The binding site on Segregation and condensation protein B poses a mixed chemical problem. Exposed leucine, proline, valine and tyrosine side chains lie among lysines, glutamates and open backbone groups, so a binder has to cover nonpolar surface while leaving the polar groups paired or in water. The binder here is a nanobody (VHH), altered by a script that applies each round of substitutions to the running best. All structures and effects on binding come from a structure prediction model and are presumably reasonable estimates, but none is measured.

Target sequence: MTLDIVNWKAIVEALLYAAGDEGLTKKQLLSVLEVDEAELLDIMLDVKETYEKEDRGIELVEYADTYMLSTKKEFAVYLKKLIEAPSKGLSQAALEVLAIVSYKQPITRAEVEEIRGVKSERILQSLVAKALLCEVGRADGPGRAILYGTTETFLEQFGLKTLEELPPLPENVEEDGVQEEADLFFENFNQTFEDLK

Starting nanobody: EVQLLESGGGLVQPGGSLRLSCAASGRTFNIIYMAWFRQAPGKERELVSEIKLWGSTNYADSVKGRFTISRDNSKNTLYLQMNSLKPEDTAVYYCNALAPAETYAEKYWGQGTLVTVSS

Modelled complex:
């Protein structure tokens, strides 16, 4: 019964690296690692401590029931020197959600999903875990849905002094092809950050 | 650290009008949302009207058609034009602003301005 040489930290690192932006839920980790909740907690605390050391450039982030790896904020100056767009490390889906929130905030998940035409819960959780979005309140009415908005970190990463530096949307986007509306937000957002060559 | 200062309250007869102002100062670049709330004596604070950064507005049913919210971003000032005032509009009116920080939302409130509607 010797299970004493399972390198849980390396396994979790590999899993989170493979999961990318979307991370892995607690439920997924319980299933894949085949451990109970108490064991998972101990494993994840050990993983977190490993990344808290000053010689690591990444950290473990948790939001809601999801874990992911992210770069540490103190290294942002070096990350910005990369010649790629401020969107580096974000999926196209994440950029679409960011664009929608930046123009429609405060906004609920259901409203984001209505515009995109697809489920967006994991993308929103990922963006909150990366501190690009935050919960800014609760909507009125039954359920009191979470409202999302952009953060100061979003402004810094995208090189904006204010949200008003984003180009205004054309006013008559009422035709309501849900995909067309999302494409418009995304295209308008991307024109601000178009290509540095 | 946003500061909000309301003005424009006062005593007015039923059917009259008032215009409330809320001047925002400090780090106003993060404000994504502003609103007017009101609180009548013995009642809970309630939303009157709200405006998003890009101009979308919403109104409580009790004030639709009588009140108009507007925002002048160049002056960082929120307005509430109140027409056809009724005694039930009597309350302290509060300006509210919402600005996200890194991982949470910061809510800012003014000190309030009293509106009294009576004969």

Residues are numbered sequentially along each chain, without an antibody numbering scheme.

## Round 1: Ser56Asp

Ser56Asp, in the binder's CDR2, is predicted to boost binding. Serine has no stable partner, whereas aspartate forms a salt bridge with target Lys104. Pairing a carboxylate with this positive side chain is the likely source of the gain, and the variant becomes the running best.

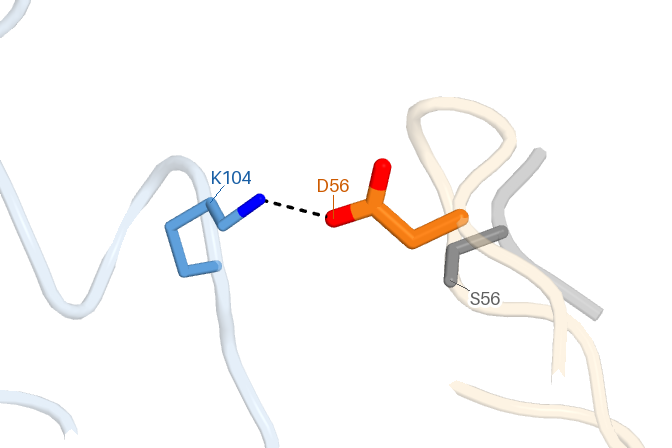
Ser56Asp beside target Lys104, with the old side chain in gray, the new one in orange and the target in blue. Only one of the repeated predictions is pictured each time, with dashes for its possible hydrogen bonds; some don't hold up in repeat predictions, and the text doesn't count them.

## Round 2: Ile32His and Ala105Tyr

With Ile32His in CDR1 and Ala105Tyr in CDR3, predicted affinity is far lower. In the running best, Ile32 rests against target Gln105 and Ala105 against target Val136. The variant cannot be placed reliably on the target, so its contacts are unknown. Histidine may be too polar or tyrosine too bulky, and neither is kept.

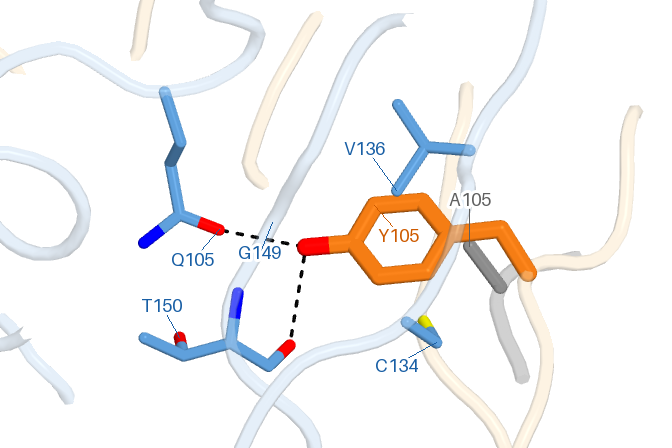
Ala105Tyr with target Gln105, Cys134, Val136, Gly149 and Thr150.

## Round 3: Asn30Val and Pro100Gln

Asn30Val in CDR1 and Pro100Gln in CDR3 produce a large predicted loss. Beforehand, Asn30 grazes target Glu152, Leu155 and Lys161, and Pro100 lies against target Thr151. No dependable binding arrangement emerges afterward, so contacts cannot explain the result. Adding a branched residue or removing a proline could each alter a loop's shape. Both substitutions are dropped.

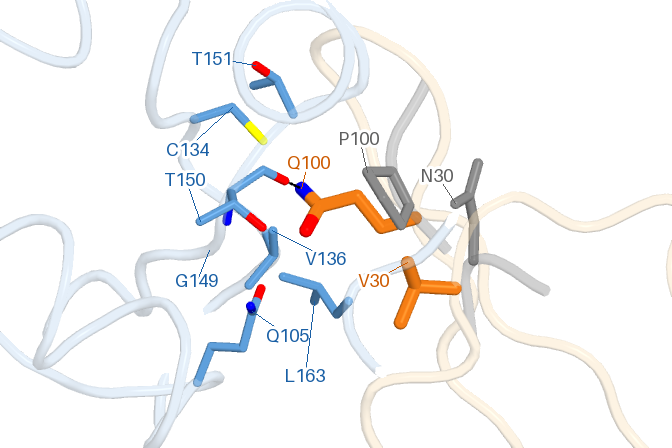
Pro100Gln and Asn30Val with target residues including Val136, Thr150, Thr151 and Leu163.

## Round 4: Phe29Gln and Trp54Phe

Phe29Gln in CDR1 and Trp54Phe in CDR2 leave predicted affinity about the same. Gln29 only brushes target Thr162, against which Phe29 sits. Trp54 hydrogen-bonds to the backbone of target Ser102 and covers target Tyr103, Glu164, Leu166, Pro167 and Pro168, while Phe54 retains only Tyr103 and Leu166. An aromatic ring against those residues may supply much of what this position contributes. The running best is unchanged.

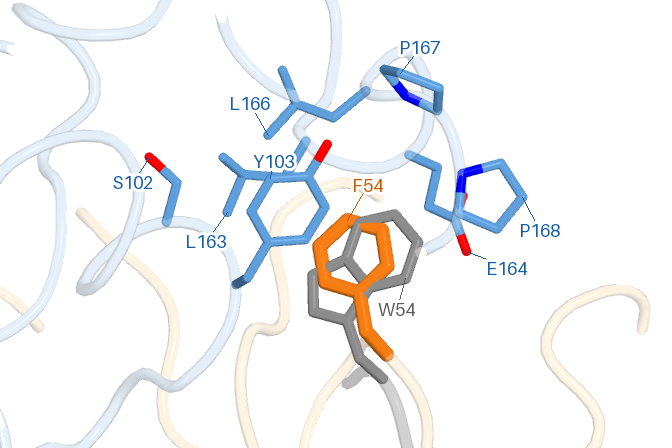
Trp54Phe with target residues including Ser102, Tyr103, Leu166 and Pro168.

## Round 5: Arg27Tyr and Tyr104Phe

Together, Arg27Tyr in CDR1 and Tyr104Phe in CDR3 are predicted to diminish binding. The salt bridge from Arg27 to target Glu152 disappears, and Tyr27 finds no lasting partner. Either ring at binder position 104 merely skims target Cys134. The lost charge pair is the more plausible cause, although it is not tested alone, and the variant is discarded.

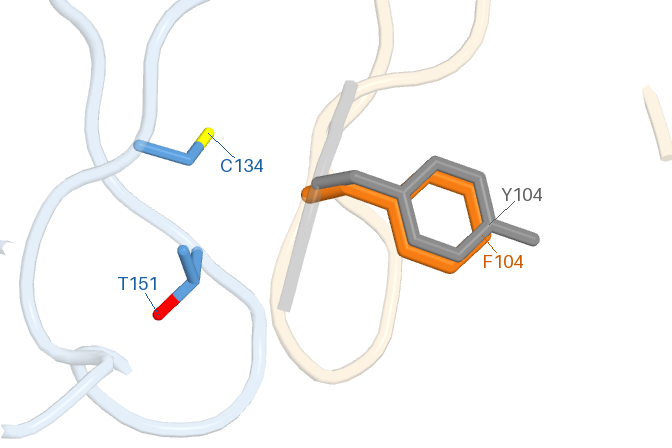
Tyr104Phe with target Cys134 and Thr151.

## Round 6: Glu102Asn

Glu102Asn, in CDR3, makes little difference to predicted affinity. Glu102 forms a salt bridge with target Lys73 and uses its backbone to hydrogen-bond to target Thr153. Asparagine gives up the bridge but still bonds to Thr153. The charge pair may bring little net benefit, as is common when water competes for both partners. Glu102 stays.

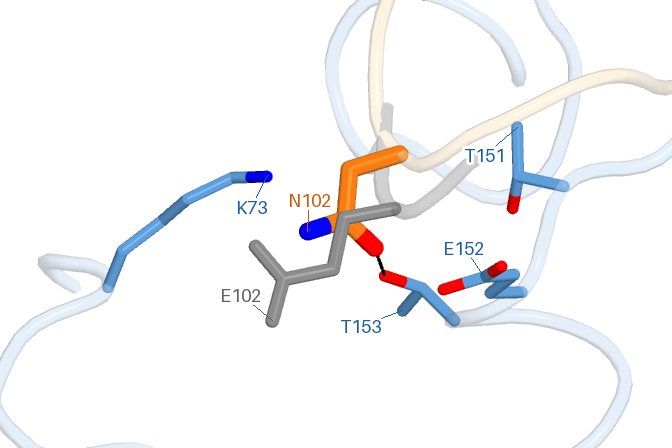
Glu102Asn with target Lys73, Thr151, Glu152 and Thr153.

## Round 7: Pro100Gly and Lys107Arg

The CDR3 substitutions Pro100Gly and Lys107Arg give a predicted loss. Proline's contact with target Thr151 gives way to a faint glycine contact with target Thr150, and arginine loses the marginal contact that Lys107 has with target Val136. Binder Leu53 also parts from target Glu164. Glycine's flexibility and lack of a side chain might be responsible, but an effect of arginine cannot be excluded. Neither is retained.

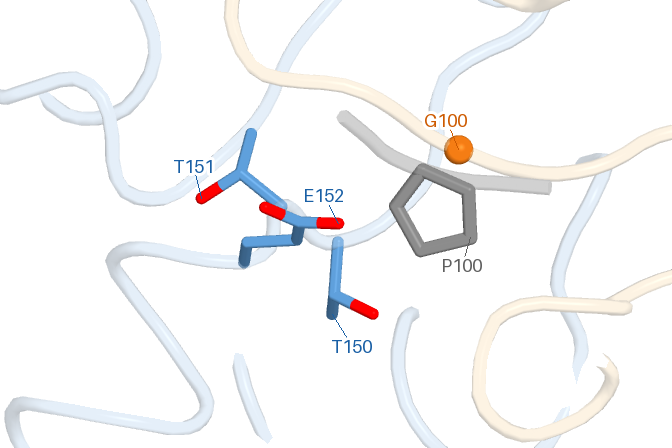
Pro100Gly with target Thr150, Thr151 and Glu152.

## Round 8: Glu102Gln

After Glu102Gln in CDR3, predicted affinity is essentially unchanged. Glutamine keeps the length of glutamate without its charge. The salt bridge to target Lys73 and the hydrogen bond to target Thr153 are replaced by light contacts with target Ala131, Thr151, Glu152 and Thr153. As in round 6, the charge appears dispensable. The running best stands.

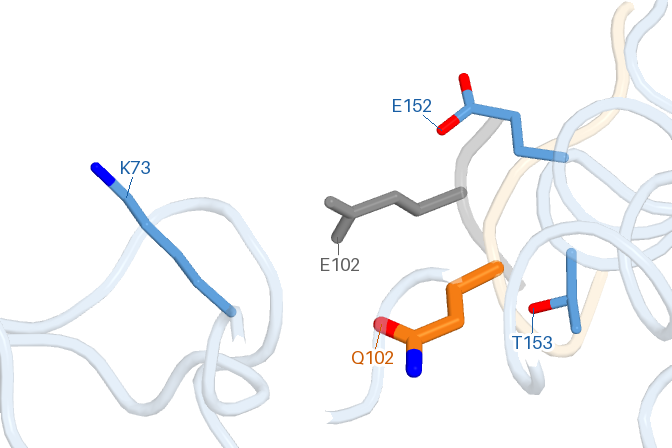
Glu102Gln with target Lys73, Glu152 and Thr153.

## Round 9: Lys52Asn

Lys52Asn, in CDR2, is predicted to diminish binding. Lys52 hydrogen-bonds to the backbone of target Lys104 and Pro106 and lies along target Gln105 and Pro106. Asparagine only just reaches target Tyr103, Lys104 and Gln105. Nearby, binder Trp54 gains a hydrogen bond to the backbone of target Tyr103 but leaves target Pro168. Lysine probably suits the site because its long hydrocarbon stem carries an amino group to backbone carbonyls, and it remains in place.

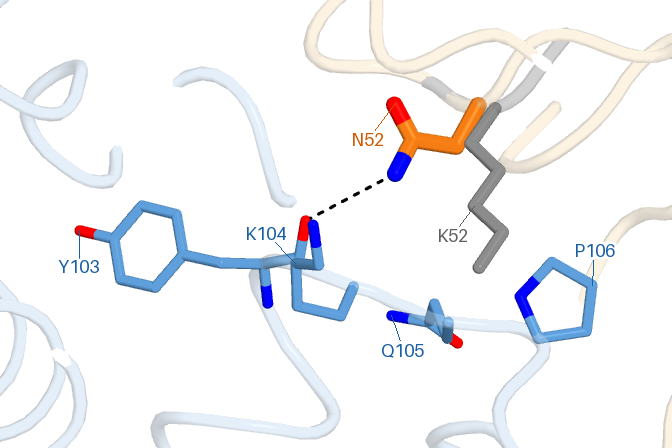
Lys52Asn with target Tyr103, Lys104, Gln105 and Pro106.

## Round 10: Tyr33Leu and Tyr104Ser

With Tyr33Leu in CDR1 and Tyr104Ser in CDR3, predicted affinity is higher. Leu33 rests on target Pro106 just as tyrosine does, and Ser104 stays peripheral, grazing target Cys134 and now Thr151. Elsewhere, binder Asn30 settles against target Leu155, and binder Glu102 gains a backbone-to-backbone hydrogen bond with target Thr153. Smaller side chains may let the loops seat more closely, though neither substitution can be credited alone. Both enter the running best.

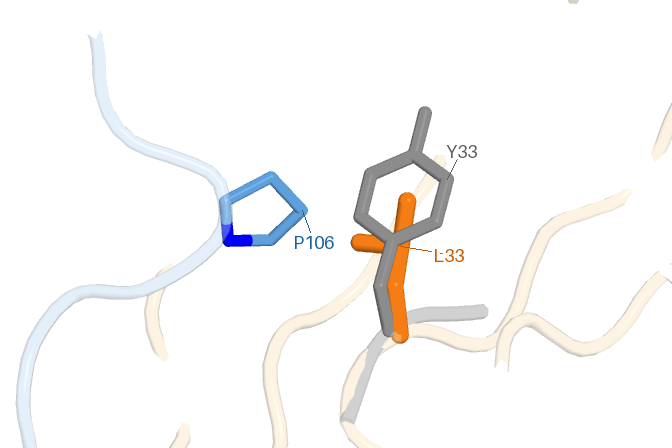
Tyr33Leu with target Pro106.

## Round 11: Asn30Val and Trp54Gln

Combining Asn30Val in CDR1 with Trp54Gln in CDR2 causes a large predicted loss. Asn30 contacts target Leu155 and hydrogen-bonds to the backbone of target Leu163, whereas valine leans on target Thr162 and Leu163. Gln54 scarcely meets target Tyr103 and abandons target Glu164, Leu166 and Pro168.

Binder Leu53 and Asn73 lose interactions with target Glu164, and the Asp56 salt bridge breaks, although binder Ile32 and Pro100 gain contacts. Given the tolerance of phenylalanine in round 4, removing the aromatic ring may unseat CDR2, but Val30 also features in the large loss of round 3. The pair is rejected.

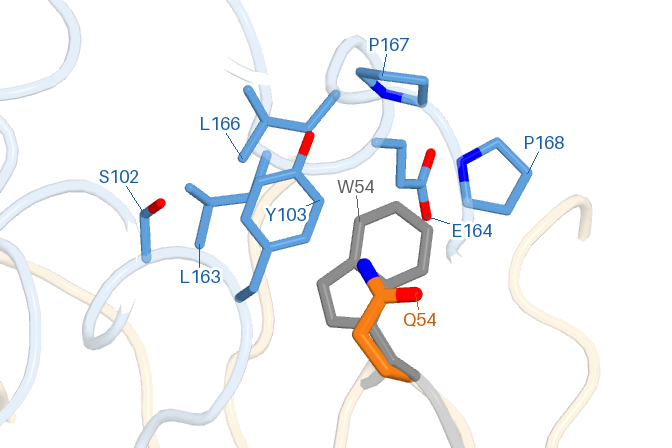
Trp54Gln with target residues including Tyr103, Glu164, Leu166 and Pro168.

## Round 12: Asn30Gly

Asn30Gly, in CDR1, is roughly neutral for predicted binding. Glycine forgoes the contact with target Leu155 and the hydrogen bond to target Leu163, making only glancing contact with target Thr162 and Leu163. Asparagine's interactions therefore seem to add little. The running best keeps Asn30.

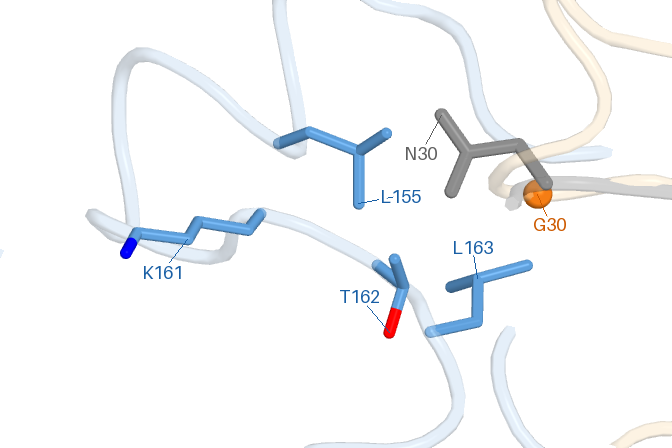
Asn30Gly with target Leu155, Lys161, Thr162 and Leu163.

## Round 13: Leu33Phe and Leu98Gly

Leu33Phe in CDR1 and Leu98Gly in CDR3 are predicted to diminish binding sharply. Phe33 still meets target Pro106, but Gly98 loses leucine's hold on target Val136. Packing also lapses between binder Asn30 and target Leu155, and between framework Asn73 and target Glu164. Removing a hydrophobic partner for Val136 is a plausible cause, and renewed bulk at binder position 33 may contribute. Neither is carried forward.

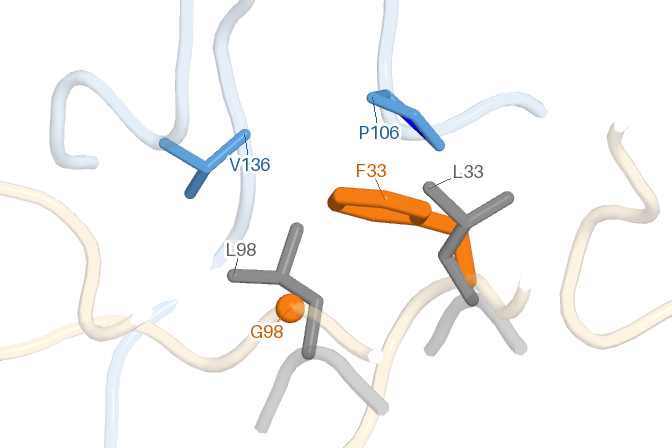
Leu33Phe and Leu98Gly with target Pro106 and Val136.

## Round 14: Asn30Leu and Lys52Asn

For Asn30Leu in CDR1 with Lys52Asn in CDR2, predicted affinity is much lower. Leu30 contacts target Glu152 in place of Leu155 and Leu163. Asn52 again lacks the hydrogen bonds to the backbone of target Lys104 and Pro106. In addition, binder Trp54 withdraws from target Glu164 and Pro168, and the Asp56 salt bridge is lost. The drop exceeds that for Lys52Asn alone, suggesting a further cost from leucine, although the running best has changed since round 9. Both are set aside.

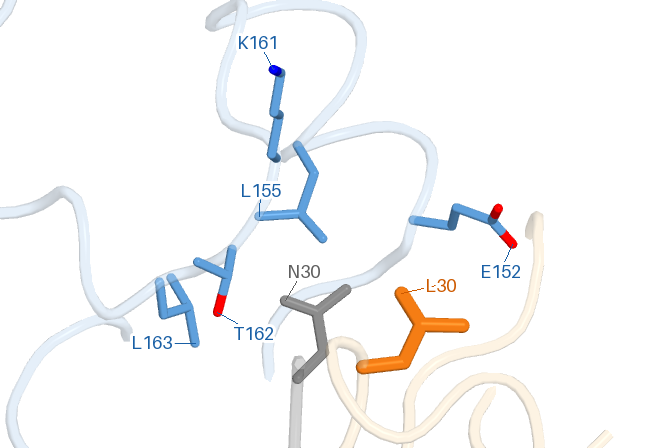
Asn30Leu with target Glu152, Leu155, Lys161, Thr162 and Leu163.

## Round 15: Ala101Asp

Ala101Asp, in CDR3, leaves predicted affinity about level. The backbone of Ala101 hydrogen-bonds to that of target Glu152, while aspartate only skirts target Cys134, Thr151 and Glu152. Binder Pro100 leaves target Thr151, and binder Glu102 loses its hydrogen bonding to target Thr153. New CDR1 contacts may compensate, with Phe29 reaching target Leu155 and Ile32 reaching target Pro106 and Val136. The substitution is not adopted.

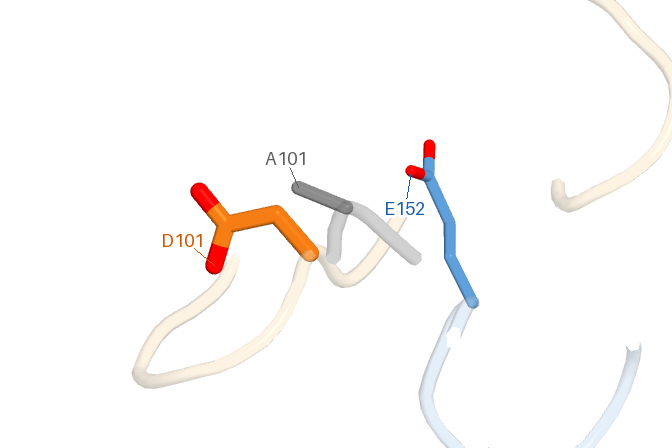
Ala101Asp with target Glu152.

## Round 16: Pro100Thr and Ala101Leu

Pro100Thr and Ala101Leu, neighbors in CDR3, yield a predicted gain. Where proline lies against target Thr151, threonine sits against target Thr150 and hydrogen-bonds to its backbone. Leu101 preserves the backbone bond to target Glu152. Binder Phe29 and Ile32 gain the same contacts as in round 15.

Against this, binder Asn30 and Thr103 part from target Leu155 and Ala131, respectively, and binder Glu102 loses its backbone-to-backbone bond with target Thr153. Threonine can donate hydrogen bonds, unlike proline, which may help, but its effect is not separated from leucine's. Both join the running best.

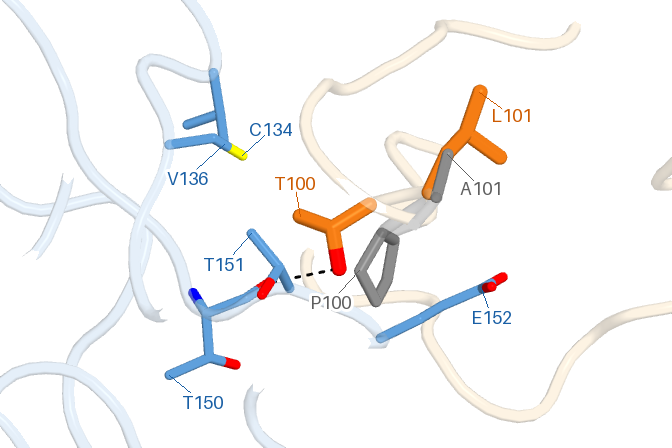
Pro100Thr and Ala101Leu with target Cys134, Val136, Thr150, Thr151 and Glu152.

## Round 17: Asp56Ser and Thr100Pro

Asp56Ser in CDR2 and Thr100Pro in CDR3 restore two starting residues, and predicted affinity is lower. Serine forfeits the salt bridge to target Lys104. Proline contacts target Val136 and Thr150 without threonine's hydrogen bond, and binder Glu102 comes close to the like charge of target Glu152. Round 1 suggests that the missing bridge explains at least part of the loss. Asp56 and Thr100 are retained.

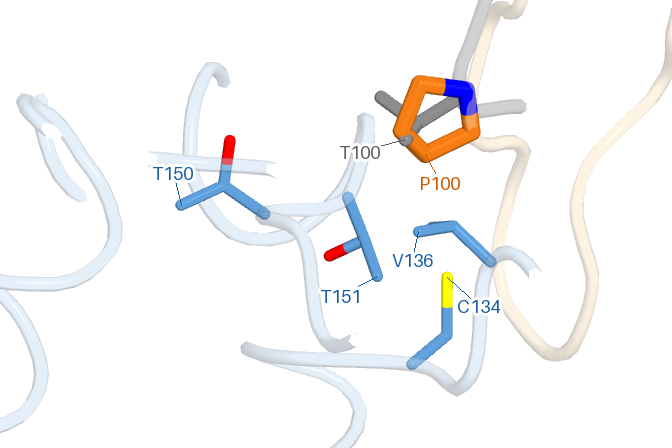
Thr100Pro with target Cys134, Val136, Thr150 and Thr151.

## The resulting design

The overall best is the design from round 16, carrying Tyr33Leu, Ser56Asp, Pro100Thr, Ala101Leu and Tyr104Ser. Its predicted affinity is far higher than that of the starting nanobody, and its interface is modelled with moderate confidence.

Final nanobody: EVQLLESGGGLVQPGGSLRLSCAASGRTFNIILMAWFRQAPGKERELVSEIKLWGDTNYADSVKGRFTISRDNSKNTLYLQMNSLKPEDTAVYYCNALATLETSAEKYWGQGTLVTVSS

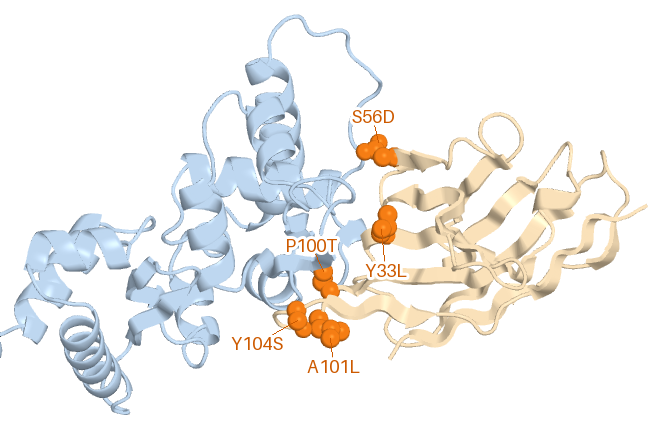
The whole final complex, with the target in pale blue, the binder in pale orange and the side chains that differ from the start as orange spheres.

## What this target wants from a binder

In CDR2, the predictions favor a long hydrogen-bond donor, Lys52, directed at the backbone of target Lys104 and Pro106, and an acidic residue, Asp56, paired with the Lys104 side chain. Single substitutions support both. Paired substitutions suggest an aromatic ring at binder position 54, either tryptophan or phenylalanine, against target Tyr103 and Leu166.

In CDR1 and CDR3, the favored residues are likewise inferred from pairs. Aliphatic Ile32, Leu33 and Leu98, with small Ala105, cover target Pro106 and Val136. Thr100 and Leu101 hydrogen-bond to the target backbone at Thr150 and Glu152, and a small Ser104 is favored together with Leu33. Binder Arg27 may be worth keeping, although its salt bridge is not among the final contacts. Binder position 102 tolerates neutral amides, and position 30 tolerates glycine.

The predictions argue against shortening binder Lys52 to asparagine or giving up the charge of Asp56. With less certainty about individual causes, they also disfavor glutamine at binder position 54, glycine at 98, glycine or glutamine at 100, valine or leucine at 30, and histidine at 32 combined with tyrosine at 105.